Interviewer: The target is an ArcR family transcriptional regulator from Lactobacillus, and the binder is a nanobody, numbered sequentially along its chain.

Target sequence: MHNPEQCLSKVEIFKTLPHEIKEKLVSTSKHQQHYHAGSLIKRADEDSGLIVIDQGKAKVFSLDEDGNEVVLNILKMGEIEGEGELFGESKTNTWIEALEETAVCSIDRDKFQNFLQDNPGVAIKLLNNFGEKIVQIQRHEVLKSAFSAKERIWEYLKDQSIAQGQKEIILTLKKKDLAAYLGISAETFSRQLKVLEKEGRLKVKGRKIELKEKSV

Starting nanobody: QVQLQESGGGLVQAGGSLRLSCAASGRTFSVKTMGWFRQAPGKEREFVAAINLSDGKTKYVDSVKGRFTISRDNSKNTVYLEMNSLKPEDTAVYYCGAVNASPSNIIPRRLFDYWGQGTQVTVSS

Folding the sequences together gives this model.
Amino acid sequence: MHNPEQCLSKVEIFKTLPHEIKEKLVSTSKHQQHYHAGSLIKRADEDSGLIVIDQGKAKVFSLDEDGNEVVLNILKMGEIEGEGELFGESKTNTWIEALEETAVCSIDRDKFQNFLQDNPGVAIKLLNNFGEKIVQIQRHEVLKSAFSAKERIWEYLKDQSIAQGQKEIILTLKKKDLAAYLGISAETFSRQLKVLEKEGRLKVKGRKIELKEKSV
Amino acid sequence: QVQLQESGGGLVQAGGSLRLSCAASGRTFSVKTMGWFRQAPGKEREFVAAINLSDGKTKYVDSVKGRFTISRDNSKNTVYLEMNSLKPEDTAVYYCGAVNASPSNIIPRRLFDYWGQGTQVTVSS
């Protein structure tokens, strides 16, 4: 059973908090829970409070009219989800599913709100986190609305090259989930990846992809 | 919590008809979609039909279109599956499922929140 303080210390906005403040924050958290790949961490009707990814990876998704998954976000270690539900009345009608072995901590909604009232500096850090997420969501929307399927894949791979600091990218998502994140079918993803390889822009080596162009 | 109770299963000759019922009880106000799945021996549970309780839209697996009709009675928190022109291939345990919050009529099995105990439908050749 993981220590809640260890889990919360992985979150950027909580890392630098004084020990006394971290201890108060830990008192708002629930026991760490473990999920196998494919397990639901959050159902659409649940109020799970603030969810923190301690280890692993998860997707946040909704369904379109035809029941196809629309992947809204991918959560990695140290990332949080549920901020909007903490402060608004609206339900997002979204699920969170583990993509691999994933451990999470959750923070009770009402206790966290009370904690923020007593610690306004943390509230300001949370607002900055919202701002960063809004920018990321806007960038993702621009990618999906303004780029072709081929260009979406290429831009995603360039972003991964920058994030990993190398031209040879290790894909950490299954192709189906990555395609859903990019707003395209798995078949289209596979086809357009082959087109990019034929054009000499990349080379596919199993789960590794080597970019042939400068990514920075 | 939501509890689901199926009824109406049984033995019928090929070409015959059955009507399944699924009554929901408990905290049913949050249930947005109800549907039917079936499981033949040695097979996985598969989608049959679903109905959106808010707007009445329905979805069916292709193999039952034109033969099965899903309907609702919101005053009784009950969903019905009228099965006509039954075939031996329709033999299975039929399960009612419910989802608390989803606008989709085609919902993957793993996303259903509640399940009934099942009712056996047997179609003799």
């Amino acid at each position: 059973m993981h220590n809640p303080e260890q889990c919360l210390s992985k979150v950027e906005i909580f890392k630098t908090l004084p020990h006394e403040i971290k201890e108060k924050l830990v008192s708002t958290s629930k026991h760490q829970q473990h999920y196998h790949a494919g397990s639901l961490i959050k159902r659409a009707d649940e109020d799970s409070g603030l969810i923190v990814i301690d280890q692993g990876k998860a997707k946040v998704f909704s369904l379109d009219e035809d029941g196809n998954e629309v992947v809204l976000n991918i959560l990695k270690m140290g990332e949080i989800e549920g901020e909007g539900e903490l402060f608004g009345e609206s339900k997002t009608n979204t699920w969170i599913e583990a993509l691999e072995e994933t451990a999470v901590c959750s923070i009770d909604r009402d206790k966290f709100q009370n904690f923020l009232q007593d610690n306004p500096g943390v509230a300001i850090k949370l607002l900055n986190n919202f701002g960063e997420k809004i920018v990321q969501i806007q960038r993702h929307e621009v990618l999906k609305s303004a780029f072709s399927a081929k260009e979406r894949i290429w831009e995603y791979l360039k972003d991964q090259s920058i994030a990993q600091g190398q031209k040879e990218i290790i894909l950490t998502l299954k192709k189906k989930d990555l395609a859903a994140y990019l707003g395209i079918s798995a078949e289209t993803f596979s086809r357009q990846l082959k087109v990019l390889e034929k054009e000499g822009r990349l080379k596919v080596k199993g789960r590794k992809i080597e970019l042939k162009e400068k990514s920075v | 919590q939501v509890q689901l109770q199926e009824s109406g299963g049984g033995l019928v000759q090929a070409g015959g008809s059955l009507r399944l019922s699924c009554a929901a009880s408990g905290r049913t106000f949050s249930v947005k979609t109800m549907g039917w799945f079936r499981q033949a021996p040695g097979k996985e549970r598969e989608f049959v039909a679903a109905i959106n309780l808010s707007d009445g839209k329905t979805k069916y697996v292709d193999s039952v279109k034109g033969r099965f009709t899903i309907s609702r009675d919101n005053s009784k928190n009950t969903v019905y599956l009228e099965m006509n022109s039954l075939k031996p291939e329709d033999t299975a345990v039929y399960y009612c499922g419910a989802v608390n919050a989803s606008p989709s009529n085609i919902i993957p099995r793993r996303l259903f929140d509640y399940w009934g105990q099942g009712t056996q439908v047997t179609v003799s050749s």

What is the site like?

Designer: It spans target strands and loops, mixing hydrophobic residues such as Leu63 and Trp95 with charged ones such as Arg43, Asp45 and Glu69. All structures and outcomes here are computed, not measured.

Interviewer: The first trial swaps the binder's isoleucine 106 to phenylalanine and arginine 110 to tyrosine, in CDR3. What happens?

Designer: The predicted effect is negative. Neither design docks convincingly, so contacts cannot explain it. The start remains the parent, the design each trial builds on and is compared with.

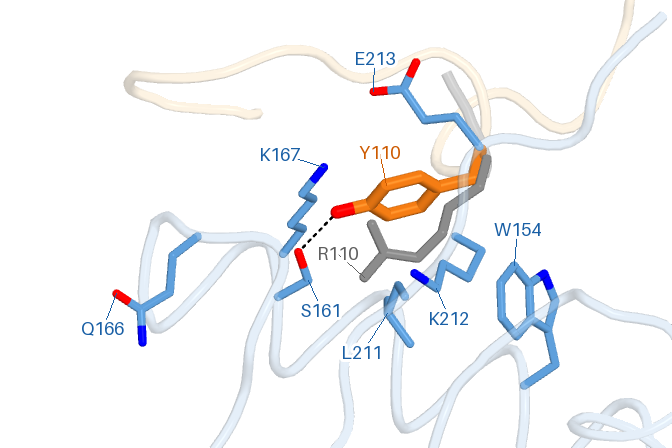
Arginine 110 to tyrosine near target Trp154 and Lys167, with the old binder overlaid on the new pose (old side chain gray, new orange, target blue). In every panel, a dashed line is a polar contact in that particular model; some don't hold up in repeat predictions, and the text doesn't count them.

Interviewer: And serine 30 to arginine, in CDR1?

Designer: A predicted gain, and this becomes the parent. A credible pose emerges, with Arg30 forming a salt bridge to target Asp45 and a hydrogen bond to its backbone. That pairing probably outweighs repulsion from target Lys91 nearby.

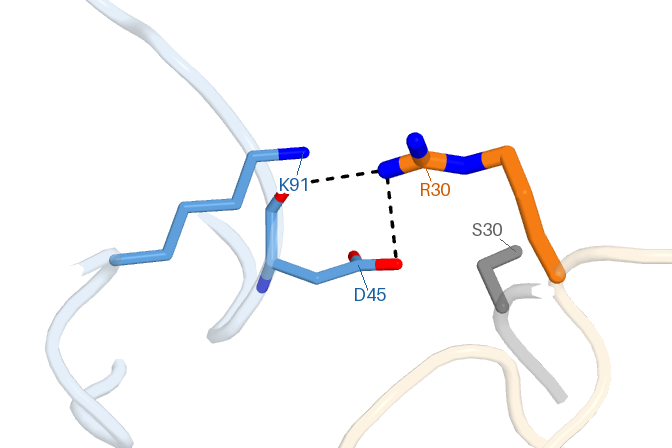
Serine 30 to arginine, with target Asp45 and Lys91.

Interviewer: What about serine 104 to glutamine and phenylalanine 112 to methionine, in CDR3?

Designer: They are predicted to impair binding. Ser104 lies against target Leu63 and hydrogen-bonds to the Asp64 backbone, while Phe112 grazes target Arg43. After the swaps the pose is uncertain; glutamine may be too long for serine's place.

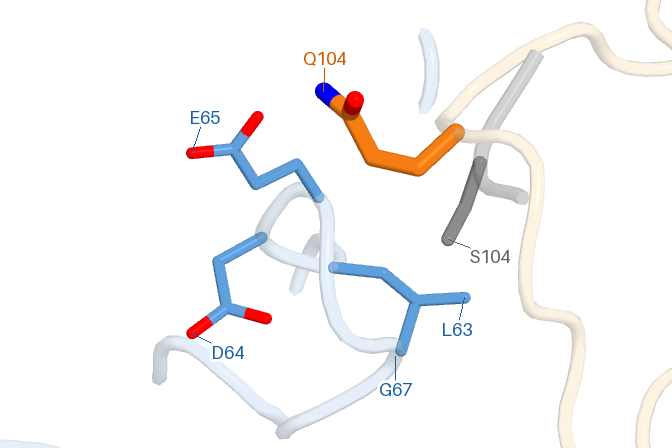
Serine 104 to glutamine, with target Leu63, Asp64 and Glu65.

Interviewer: Now asparagine 100 to aspartate, proline 103 to arginine, arginine 110 to asparagine and leucine 111 to phenylalanine, all in CDR3?

Designer: A large predicted loss, with no reliable pose. In the parent, Arg110 forms salt bridges with target Glu69 and Glu97, and Leu111 nestles among target Leu40, Phe61, Leu63 and Trp95. Removing that charge and crowding that patch could both hurt, though no swap is isolated.

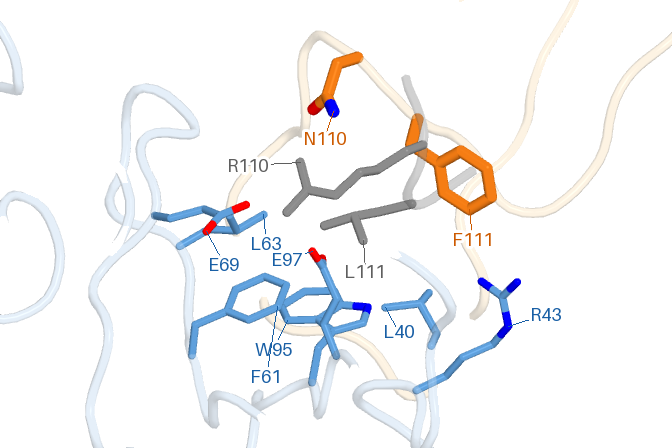
Leucine 111 to phenylalanine and arginine 110 to asparagine, overlaid on the parent's pose near target Phe61 and Glu69.

Interviewer: How about proline 103 to asparagine with phenylalanine 112 to tyrosine?

Designer: The pair is computed to be favorable and is carried forward. Where Pro103 rests on target Asn93, Asn103 meets target Leu63 and Trp95 and hydrogen-bonds to the Leu63 backbone, which proline cannot do. Residue 112 still only brushes target Arg43. The new bond may offset the loss of Ser104's packing and of Leu111's backbone bond to target Arg43.

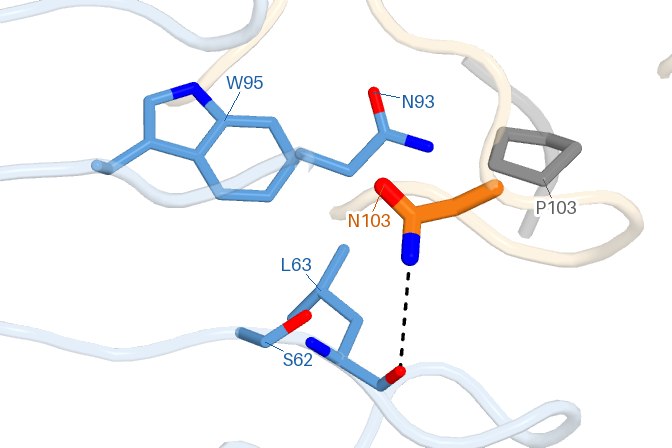
Proline 103 to asparagine, with target Leu63, Asn93 and Trp95.

Interviewer: Serine 104 to phenylalanine and proline 108 to aspartate?

Designer: The predicted effect is strongly negative, and the binder has no settled position. The parent's Ser104 skims target Glu65, and its Pro108 leans on target Leu63. A bulky ring beside the loop and a charge beside leucine both seem poor fits.

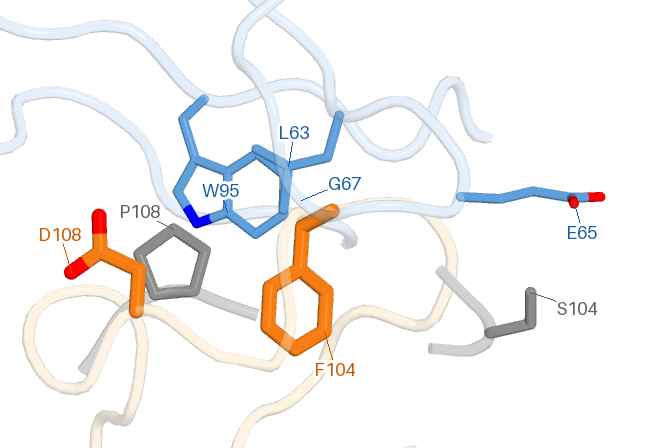
Serine 104 to phenylalanine and proline 108 to aspartate, overlaid on the parent's pose near target Leu63 and Glu65.

Interviewer: What does aspartate 55 to lysine do, in CDR2?

Designer: Predicted binding is essentially unchanged, so the parent stays. Neither side chain holds a steady target contact, which may be why reversing the charge matters so little.

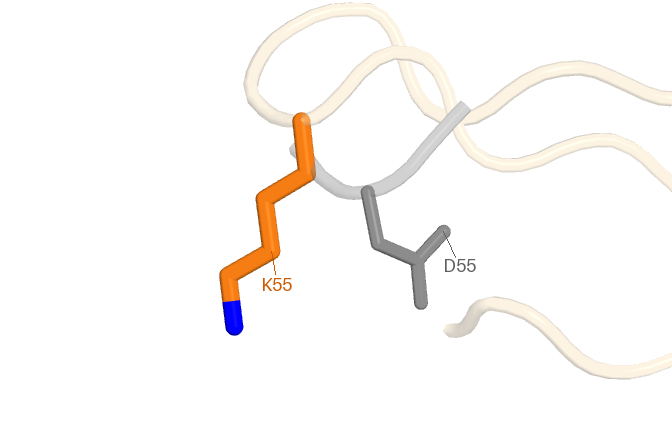
Aspartate 55 to lysine, with no target residue close enough to draw.

Interviewer: Then arginine 110 to lysine, leucine 111 to aspartate, tyrosine 112 to aspartate and aspartate 113 to leucine?

Designer: That is computed to be highly unfavorable, leaving no trustworthy pose. Leu111's hydrophobic side chain gives way to a charge that is costly to bury, and leucine cannot keep Asp113's salt bridge to target Arg43. Either could contribute.

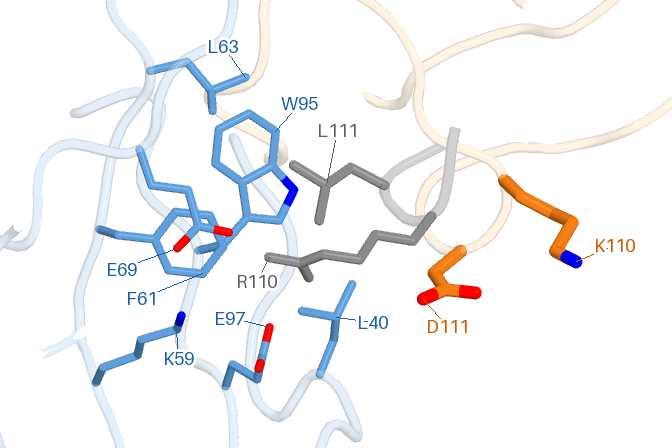
Arginine 110 to lysine and leucine 111 to aspartate, overlaid on the parent's pose near target Phe61, Trp95 and Glu97.

Interviewer: And asparagine 100 to tyrosine with asparagine 103 to glycine?

Designer: A predicted loss. Tyr100 makes fuller contact with target Asp45, but Gly103 gives up the hydrogen bond to target Leu63 and the packing against Leu63 and Trp95. Glycine may also loosen the loop.

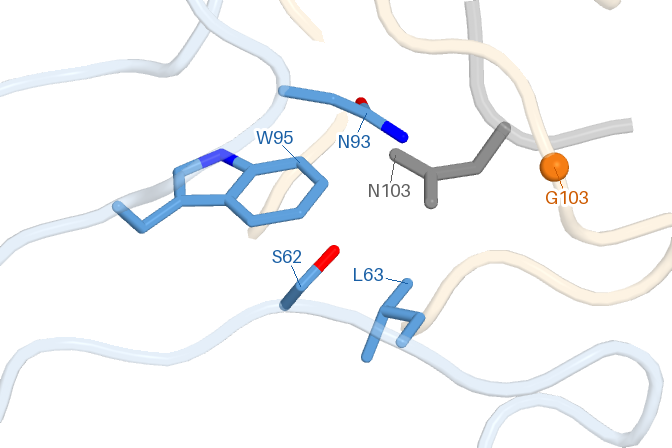
Asparagine 103 to glycine, with target Leu63, Asn93 and Trp95.

Interviewer: What about serine 102 to arginine, in CDR3?

Designer: This swap is predicted to impair binding. Serine lightly touches target Asp45 and Asn93; arginine gains a salt bridge to Asp45 but presses against the target's positive Lys91. That repulsion plausibly costs more than the bridge returns.

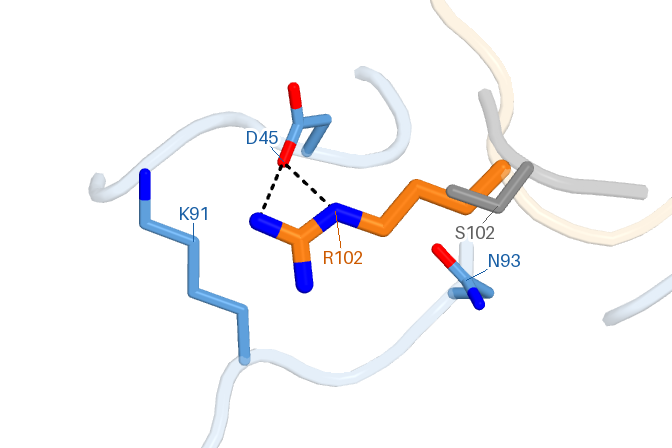
Serine 102 to arginine, with target Asp45, Lys91 and Asn93.

Interviewer: Asparagine 100 to methionine, serine 102 to histidine, asparagine 103 to tryptophan and tyrosine 112 to lysine?

Designer: Together they bring a large predicted loss and an uncertain pose. Tryptophan is unlikely to reproduce Asn103's bond to target Leu63, and larger residues at 100, 102 and 103 may crowd the interface.

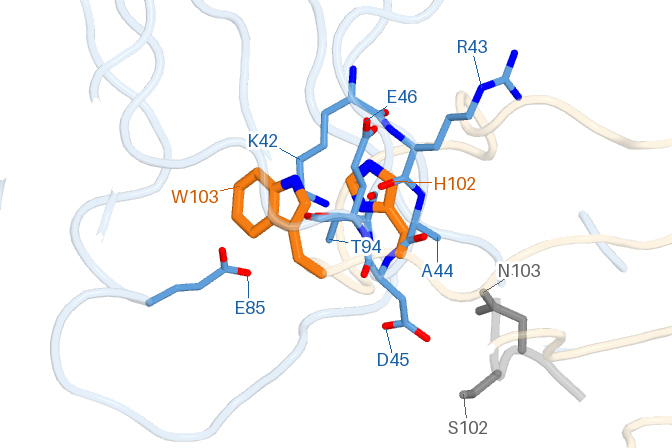
Asparagine 103 to tryptophan and serine 102 to histidine, overlaid on the parent's pose near target Arg43 and Asp45.

Interviewer: How do asparagine 100 to arginine and proline 108 to valine fare?

Designer: Their predicted effect is negative. Asn100 only grazes target Ala44 and Asp45, whereas Arg100 lies against target Arg43, a like charge. Val108 also loses proline's contact with target Leu63. Both plausibly count against it.

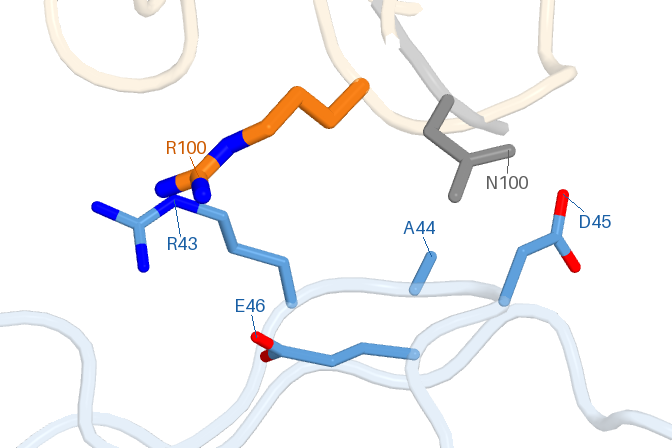
Asparagine 100 to arginine, with target Arg43, Ala44 and Asp45.

Interviewer: Now threonine 33 to asparagine in CDR1, aspartate 55 to lysine, and, in CDR3, valine 99 to isoleucine and alanine 101 to valine?

Designer: The set is predicted to improve binding and becomes the parent. Val101 keeps alanine's contact with target Trp95 while offering more hydrophobic surface, and Ile99 now just reaches that residue. Lys55 brushes target Glu65, while residue 33 still makes no steady contact. The unchanged Asn100 gains hydrogen bonds to target Asp45 and, through its own backbone, target Lys91. The loop may sit better, but no single swap earns the credit.

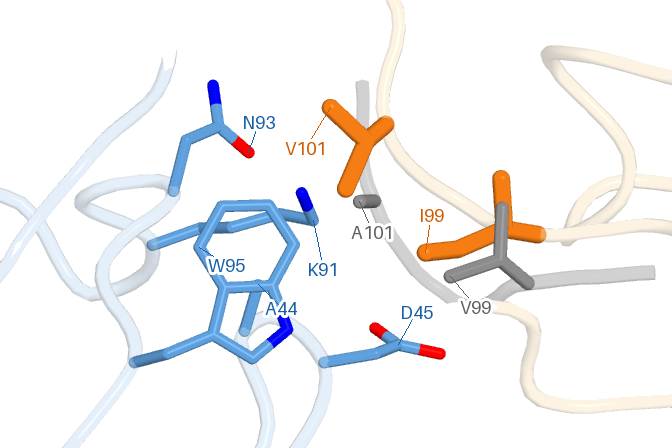
Alanine 101 to valine and valine 99 to isoleucine, with target Asp45, Lys91 and Trp95.

Interviewer: Isoleucine 107 to tryptophan and aspartate 113 to asparagine?

Designer: They are computed to be unfavorable. Residue 107 trades a light touch on target Leu63 for packing and a hydrogen bond at target Gly67. However, neutral Asn113 loses the salt bridge to target Arg43, and Asn103 and Ser104 lose bonds to the target's backbone, which probably matters more.

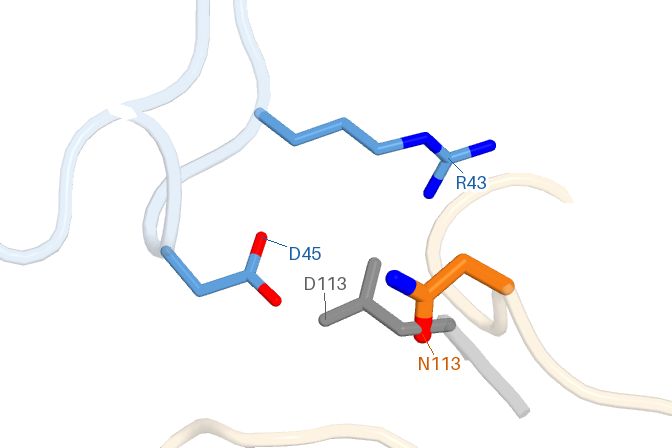
Aspartate 113 to asparagine, with target Arg43 and Asp45.

Interviewer: What of asparagine 100 to glutamine, asparagine 103 to lysine, tyrosine 112 to histidine and aspartate 113 to lysine?

Designer: The predicted loss is large, with no dependable pose. Both hydrogen-bonding asparagines are replaced by longer residues, and lysine puts a positive charge where Asp113 pairs with target Arg43. The blame may be shared.

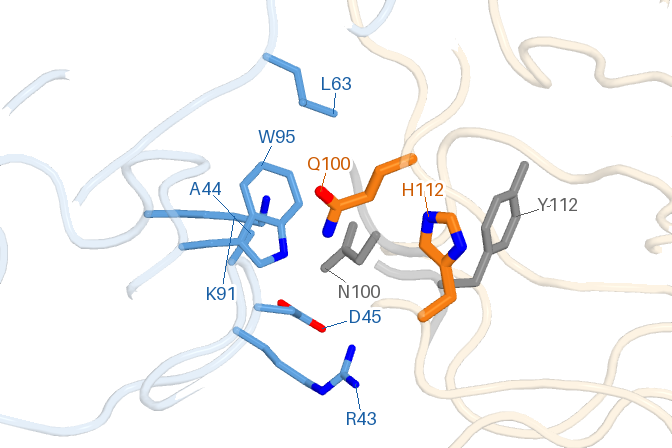
Asparagine 100 to glutamine and tyrosine 112 to histidine, overlaid on the parent's pose near target Arg43 and Asp45.

Interviewer: And asparagine 100 to tyrosine by itself?

Designer: It is predicted to impair binding severely. Tyrosine still rests against target Asp45, but the hydrogen bonds to Asp45 and Lys91 disappear. This isolated swap suggests that packing cannot replace the small amide's bonding geometry.

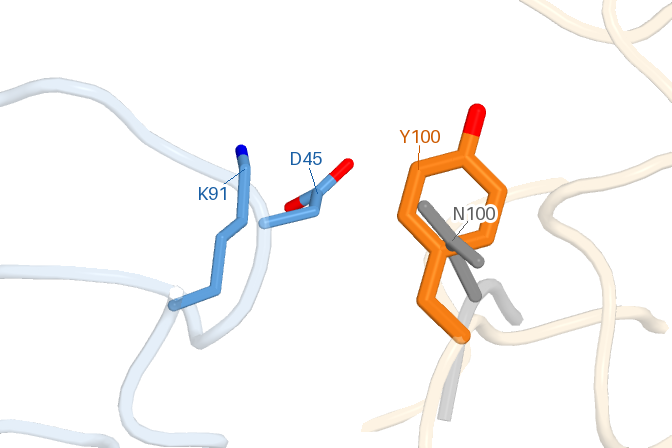
Asparagine 100 to tyrosine, with target Asp45 and Lys91.

Interviewer: Which design is best overall?

Designer: The one carrying Arg30, Asn33, Lys55, Ile99, Val101, Asn103 and Tyr112. It shows a large predicted gain over the start, with moderate confidence in its interface.

Final sequence: QVQLQESGGGLVQAGGSLRLSCAASGRTFRVKNMGWFRQAPGKEREFVAAINLSKGKTKYVDSVKGRFTISRDNSKNTVYLEMNSLKPEDTAVYYCGAINVSNSNIIPRRLYDYWGQGTQVTVSS

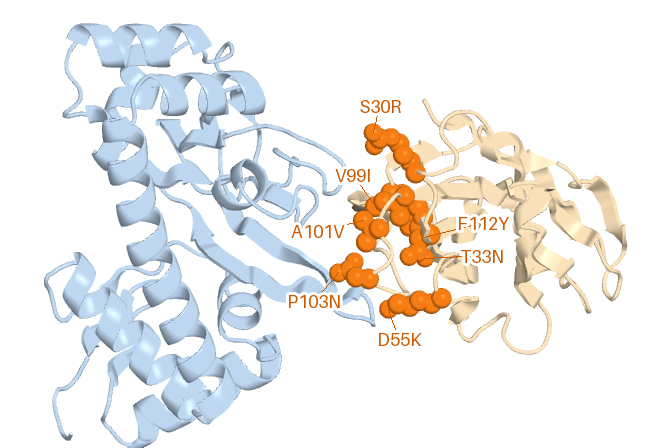
The whole final complex, with the target pale blue, the binder pale orange and side chains that differ from the start as orange spheres.

Interviewer: So what does this target want from a binder?

Designer: The predictions favor an interface carried mostly by CDR3. Small polar residues supply hydrogen bonds: Asn100 to target Asp45, and Asn103 and Ser104 to the target's backbone around Leu63 and Asp64. Modest hydrophobic residues, Val101, Pro108 and Leu111, cover the patch around target Leu63 and Trp95. Matched charges complete it: Arg30 with target Asp45, Arg110 with target Glu69 and Glu97, and Asp113 with target Arg43.

They disfavor bulk at binder positions 100 and 102 to 104, charges on the hydrophobic patch, broken salt bridges, and arginines pressed against target Arg43 or Lys91. The evidence is cleanest at 30, 100 and 102, where single swaps isolate the effect; the rest is inferred from combined swaps and modelled contacts.